# Mutating a nanobody against a symplekin/Pta1 domain

The target is a symplekin/Pta1 N-terminal domain-containing protein from Pentapetalae, a group of flowering plants, and the sequence may cover just one domain. The site lies on its helices and mixes hydrophobic, polar and acidic side chains.

Target sequence: MAGAPSDQALSLLAAANNHGDLAVKMSSLKQAKDILLSIEPSLAAELFPYLVELHSSPETLVRKSLIDAIEEIGLKALEHSSVFMPVLLALLKDVEPSVARQSIVIGTNFFCSVLEELALQIYSIWLNHVL

Starting nanobody: QVQLVESGGALVQPGGSLRLSCAASGFTGPIYSVRWYRQAPGKEREWVAGMVVRGGITSYEDSVKGRFTISRDDARNTVYLQMNSLKPEDTAVYYCNVYSGEHYWGQGTQVTVSS

Predicted structure:
Amino acid sequence: MAGAPSDQALSLLAAANNHGDLAVKMSSLKQAKDILLSIEPSLAAELFPYLVELHSSPETLVRKSLIDAIEEIGLKALEHSSVFMPVLLALLKDVEPSVARQSIVIGTNFFCSVLEELALQIYSIWLNHVL
Amino acid sequence: QVQLVESGGALVQPGGSLRLSCAASGFTGPIYSVRWYRQAPGKEREWVAGMVVRGGITSYEDSVKGRFTISRDDARNTVYLQMNSLKPEDTAVYYCNVYSGEHYWGQGTQVTVSS
């Protein structure tokens, strides 16, 4: 019997956090990301705390892959993405400059996307009121 | 105030068993993951066992798999590590770790496996 997709993602996130082999960590994170992108966004959001724990990973590559995953998942589900901003802010202080730079880029993209969505909502309300 | 207090460490003979406890208090948010680490003299701290609280999903480092069991008592907010078939290489200070938005650590409990 196959397990539920959310249970599969949790097991993969556990491997990404704990496995001794970097290649297994990276593969597990990629597979967990794909599952989180494929399931109901509100269900995926329940798993975000387990995803963002990876910001504490000792491996630079895992932290960079986390930032990429946050971008893909967060842009797909902007209404659930508020949990990611504190994590991106923490990663701005990362000892590895390439992680900090990536966090700035993706944090800026989220901020701009939130502002764009708000602006579109304001215009829609105003146009409906005028027309 | 968050506190993690480990207990149960002792001197045991090879092949023996111990149960470690980690009493957690003062958490205001959800507990997502619980883990045990160990540090032998002159070595880096290494992960031993973990549990994702949602779904009770456990995982173990290869050298302890089948011998150690992580468990949790939700009512008592306590994490356990049952250690069976203990070997001299299991000698270490064992640390409890809890993830609740941040990682929290206990002070450790000494396990010594010696004849």

All structures and binding changes here come from computation, and none is measured. Numbering runs sequentially along each chain and follows no antibody scheme. Each candidate is compared with the reference, the best design so far.

## Candidate 1: Y99N

Problem: Could you say whether Y99N, in the binder's CDR3, is favourable for binding?

Solution: No, it is predicted to be very unfavourable. Tyr99 lies against the target's Glu53, whereas the asparagine variant cannot be placed on the target with confidence. A short amide probably cannot replace the ring's broad surface.

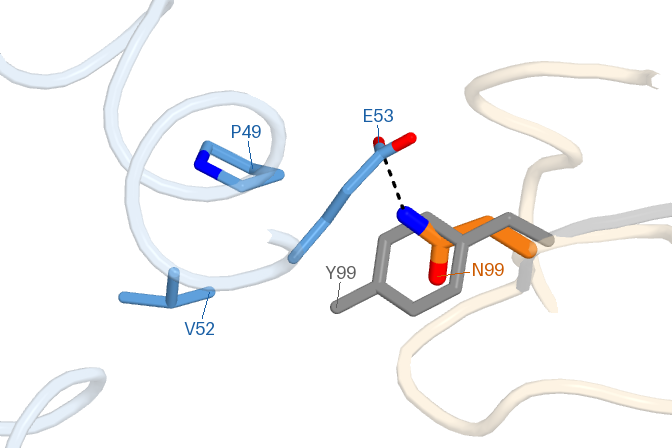
Y99N near the target's Pro49, Val52 and Glu53, with the old side chain gray, the new one orange and target residues blue. Dashes in these pictures mark polar contacts in a single prediction; some don't hold up in repeat predictions, and the text doesn't count them.

## Candidate 2: V52S

Problem: Is binding diminished by V52S, in the binder's CDR2?

Solution: Yes, predicted binding is diminished. Val52 rests on the target's Tyr50, and with serine no reliable pose emerges. The smaller, polar side chain likely offers that ring too little hydrophobic surface.

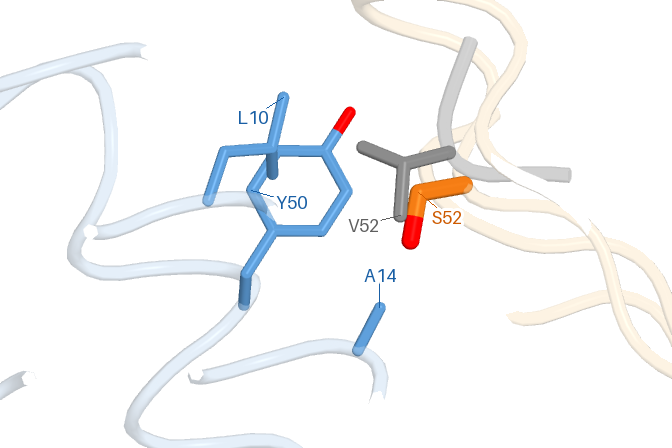
V52S with the target's Leu10, Ala14 and Tyr50.

## Candidate 3: I57P

Problem: The claim is that I57P, in CDR2, makes a better binder than the reference. Agree or disagree?

Solution: Disagree; it is expected to bind far worse. The binder's Ile57 touches the target's Leu10 and Ser11, while the proline variant's placement is uncertain. Proline restricts the backbone and lacks an amide hydrogen, so it may distort the loop as well as remove packing.

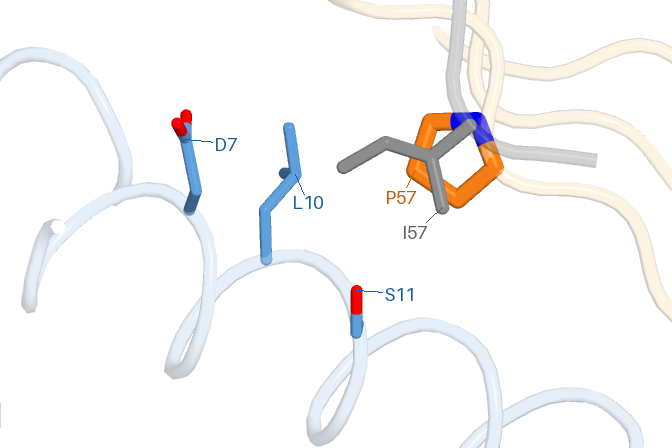
I57P with the target's Asp7, Leu10 and Ser11.

## Candidate 4: V52Y

Problem: Is V52Y, in CDR2, a favourable change?

Solution: Yes, it is predicted to be favourable, and this candidate becomes the reference. Valine reaches only the target's Tyr50. Tyrosine also covers Leu10, Leu13 and Ala14, and hydrogen-bonds to Asn17 and the Leu13 backbone. A ring with a polar tip seems well suited to this hydrophobic patch and its polar edge.

Elsewhere, the binder's Arg35 gains a hydrogen bond to the target's Asn17, and Arg54 gains a backbone hydrogen bond with Tyr50. The binder's Ile57 loses touch with Ser11.

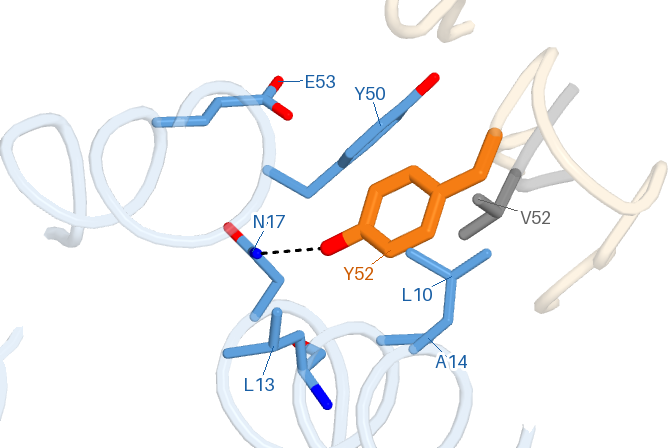
V52Y with the target's Leu10, Leu13, Ala14, Asn17, Tyr50 and Glu53.

## Candidate 5: R54N

Problem: Does R54N, in CDR2, diminish binding?

Solution: Yes, computed binding is greatly diminished. The binder's Arg54 forms a salt bridge with the target's Glu46 and lies along Leu10, Glu46, Leu47 and Tyr50. Asparagine keeps the Leu10 and Tyr50 contacts, including the backbone hydrogen bond, but loses Glu46 and Leu47. The missing charge and shorter reach are the likely causes.

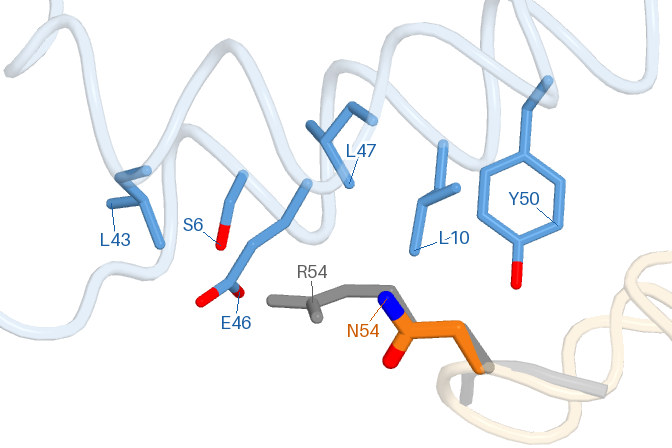
R54N with target residues including Leu10, Glu46, Leu47 and Tyr50.

## Candidate 6: Y99K

Problem: Would you agree that Y99K, in CDR3, improves on the reference?

Solution: No; it is predicted to bind far worse. Tyrosine's contact with the target's Glu53 gives way to a complex that cannot be modelled confidently. Lysine could in principle pair with glutamate, but this result and Y99N together suggest that the ring matters more than charge or polarity.

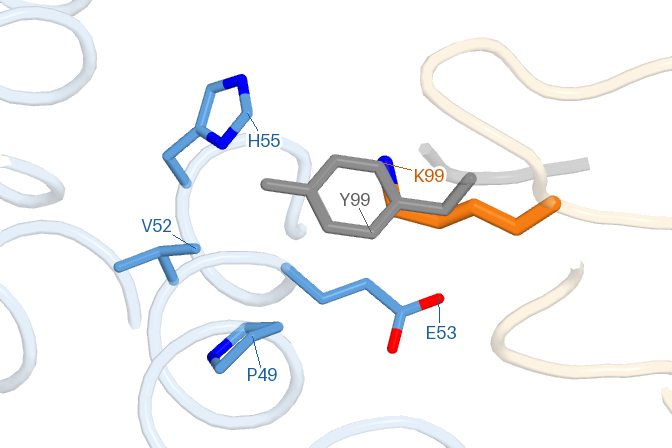
Y99K with the target's Pro49, Val52, Glu53 and His55.

## Candidate 7: Y32A

Problem: Could you say whether Y32A, in CDR1, favours binding?

Solution: No, the prediction is strongly unfavourable. The binder's Tyr32 sits against the target's Pro49 and Tyr50. Alanine still touches Tyr50 and makes a backbone hydrogen bond with it, but no longer reaches Pro49. A methyl group appears too small to cover this hydrophobic surface.

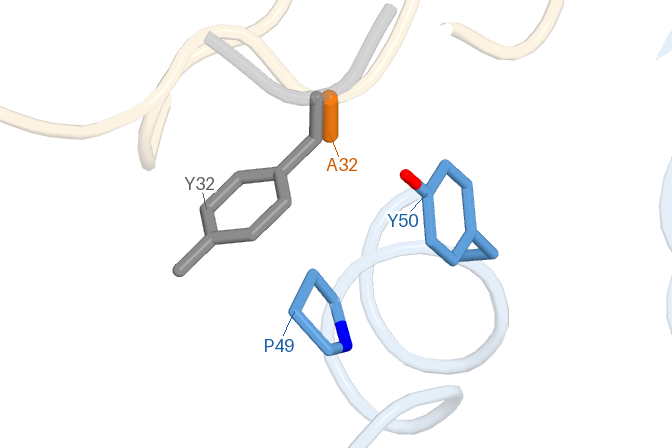
Y32A with the target's Pro49 and Tyr50.

## Candidate 8: Y52W

Problem: Is binding diminished in the CDR2 variant Y52W?

Solution: Yes, predicted binding drops sharply. The binder's Tyr52 fits against the target's Leu10, Leu13, Ala14 and Tyr50, with hydrogen bonds to Asn17 and the Leu13 backbone. Tryptophan yields no dependable pose. Its fused rings may be too wide, and it has no hydroxyl to make the same bonds.

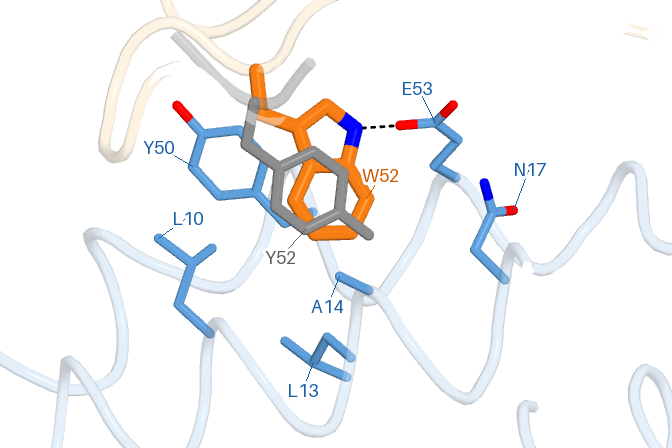
Y52W with the target's Leu10, Leu13, Ala14, Asn17, Tyr50 and Glu53.

## Candidate 9: G55F

Problem: The claim is that G55F, in CDR2, binds better than the reference. Agree or disagree?

Solution: Agree; it is predicted to bind better, and it joins V52Y in the reference. Gly55 makes no lasting contact, whereas phenylalanine settles on the target's Leu10 and Tyr50, plausibly burying more hydrophobic surface.

The binder's Arg54 gives up its packing on Leu10 and Leu47, and its Arg35 trades the hydrogen bond to Asn17 for packing on Asn18. The new ring apparently outweighs any cost of these shifts.

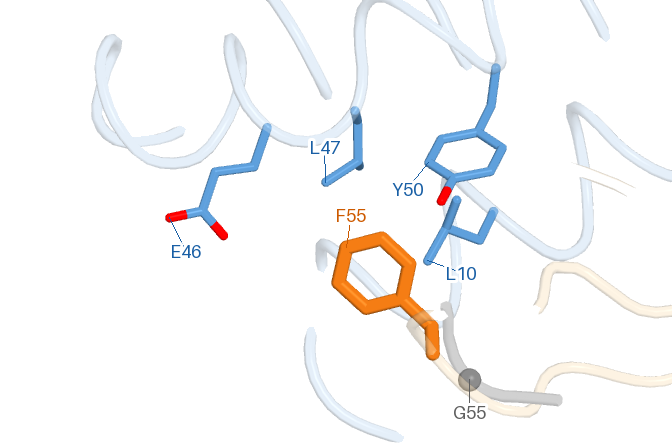
G55F with the target's Leu10, Glu46, Leu47 and Tyr50.

## Candidate 10: Y52F

Problem: Is Y52F, in CDR2, a favourable mutation?

Solution: No, it is computed to be unfavourable. Phenylalanine preserves the packing on the target's Leu10, Leu13, Ala14 and Tyr50. It loses the hydrogen bonds that Tyr52 now makes to Asn17 and the backbones of Leu13 and Ala14, although the binder's Arg54 gains packing on Glu46. Since the mutation removes only the hydroxyl, those bonds probably contribute to tyrosine's advantage.

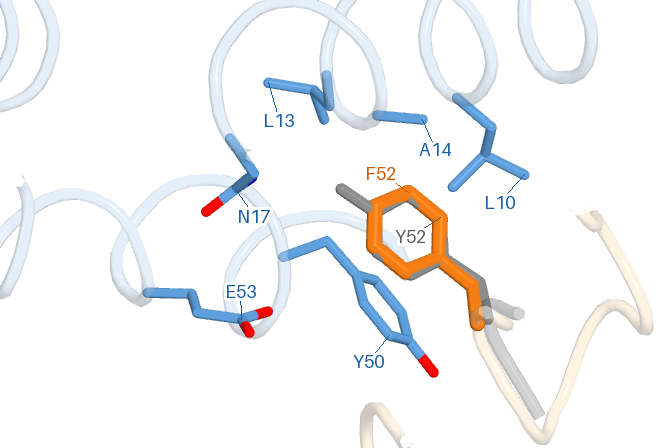
Y52F with the target's Leu10, Leu13, Ala14, Asn17, Tyr50 and Glu53.

## Candidate 11: H103K

Problem: Does H103K, in CDR3, diminish binding?

Solution: No, predicted binding is about the same, so the reference keeps His103. Histidine touches the target's Glu53, and lysine touches both Glu53 and Ser56. No salt bridge appears, which may be why the added charge brings no clear gain.

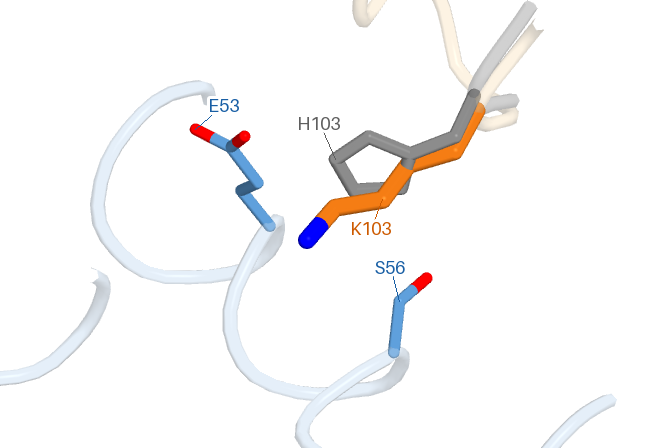
H103K with the target's Glu53 and Ser56.

## Candidate 12: S33I

Problem: Would you agree that S33I, in CDR1, makes a better binder?

Solution: No; it is expected to bind far worse. The binder's Ser33 hydrogen-bonds to the target's Glu53, while isoleucine only presses against Glu53 and Tyr50. The binder's Arg35 also loses its hold on Asn18, though His103 gains hydrogen bonds to Glu53 and Ser56. A bulky nonpolar group beside the carboxylate seems to upset this polar network.

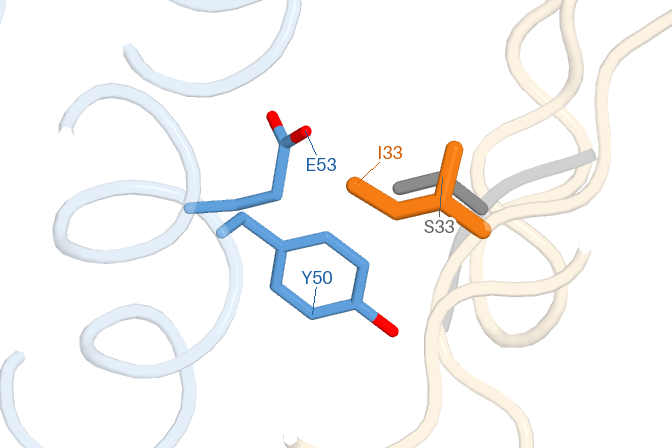
S33I with the target's Tyr50 and Glu53.

## Candidate 13: Y32L

Problem: Could you say whether Y32L, in CDR1, is favourable?

Solution: It is predicted to be neutral, neither helpful nor harmful, and the reference retains Tyr32. Leucine covers the target's Pro49 and Tyr50, as tyrosine does. Set beside Y32A, this suggests that the position needs hydrophobic bulk but can do without a ring or hydroxyl.

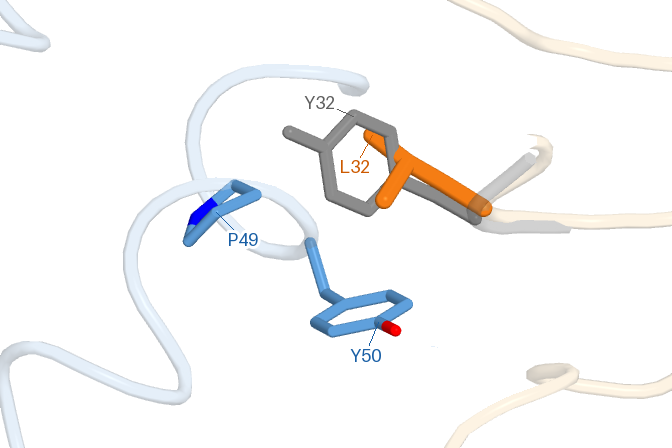
Y32L with the target's Pro49 and Tyr50.

## Candidate 14: Y52Q

Problem: Is binding diminished by Y52Q, in CDR2?

Solution: Yes, modelled binding is much diminished. Tyrosine both packs and hydrogen-bonds along the target's Leu10 to Asn17 stretch, but the glutamine variant has no trustworthy pose. An amide can form hydrogen bonds, yet this flexible side chain probably cannot fill the space as the ring does.

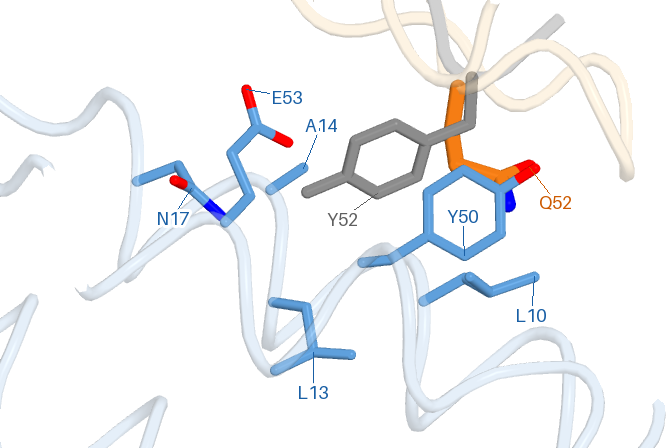
Y52Q laid onto the earlier design's pose, with the target's Leu10, Leu13, Ala14, Asn17, Tyr50 and Glu53.

## Candidate 15: R35I

Problem: The claim is that R35I, in CDR1, improves on the reference. Agree or disagree?

Solution: Disagree; it is predicted to bind far worse. The binder's Arg35 packs against and hydrogen-bonds to the target's Asn18, and forms a salt bridge with Glu53. Isoleucine merely grazes Glu53. The binder's Tyr52 also loses its bond to Asn17, while Arg54 gains packing on Glu46. Spanning Asn18 and Glu53 evidently calls for a long, charged hydrogen-bond donor.

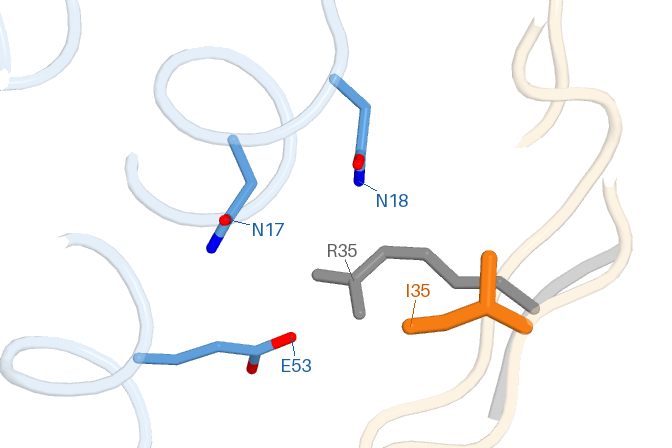
R35I with the target's Asn17, Asn18 and Glu53.

## Candidate 16: Y52L

Problem: Is Y52L, in CDR2, favourable for binding?

Solution: No, it is predicted to be very unfavourable. Tyrosine's packing and hydrogen bonds around the target's Leu13, Ala14 and Asn17 give way to an uncertain placement. Leucine is hydrophobic, but it likely lacks the reach and flat shape that suit this patch, and it has no polar tip.

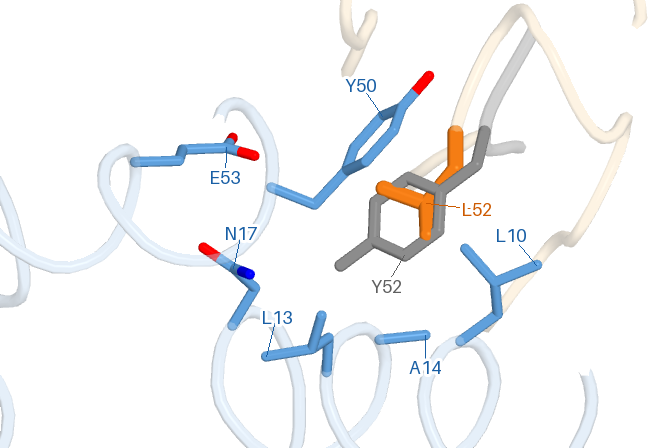
Y52L with the target's Leu10, Leu13, Ala14, Asn17, Tyr50 and Glu53.

## The resulting design

The best design overall is candidate 9, which carries V52Y and G55F. It is predicted to bind far better than the starting nanobody, and its interface is modelled with moderate confidence.

Final sequence: QVQLVESGGALVQPGGSLRLSCAASGFTGPIYSVRWYRQAPGKEREWVAGMYVRFGITSYEDSVKGRFTISRDDARNTVYLQMNSLKPEDTAVYYCNVYSGEHYWGQGTQVTVSS

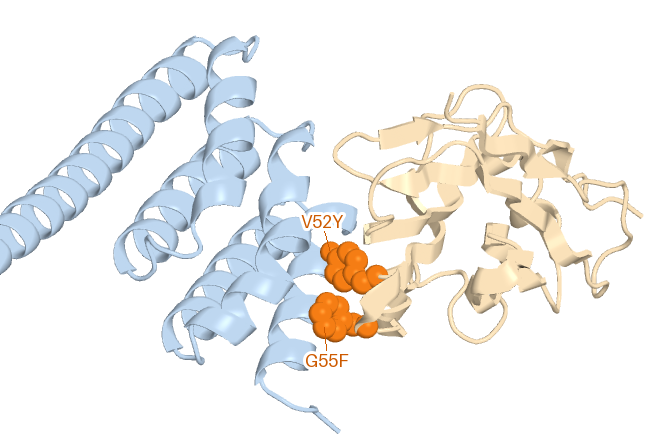
The whole final complex, with the target pale blue, the binder pale orange and the side chains that differ from the start as orange spheres.

## What this target wants from a binder

The predictions favour covering the hydrophobic surface around the target's Leu10 and Tyr50. Binder position 52 does best with tyrosine, which combines ring packing with hydrogen bonds to Asn17 and nearby backbone. Phenylalanine at 55 adds cover, and position 32 needs a sizeable side chain, tyrosine or leucine, over Pro49 and Tyr50. The binder's Ile57 ends up against Asp7 and Leu10.

They also favour well-placed partners for the target's glutamates. The binder's Arg54 pairs with Glu46, while its Arg35, Ser33 and Tyr99 meet Glu53 with a salt bridge, a hydrogen bond and ring packing respectively. Position 103 accepts histidine or lysine. The binder's Arg35 also holds Asn18, as does framework Trp47, which is untested here.

The predictions argue against replacing Tyr52 or Tyr99 with any of the alternatives tried, shrinking position 32 to alanine, or putting proline at 57. They also disfavour isoleucine at 33 and swapping either Arg35 or Arg54 for a shorter, uncharged side chain.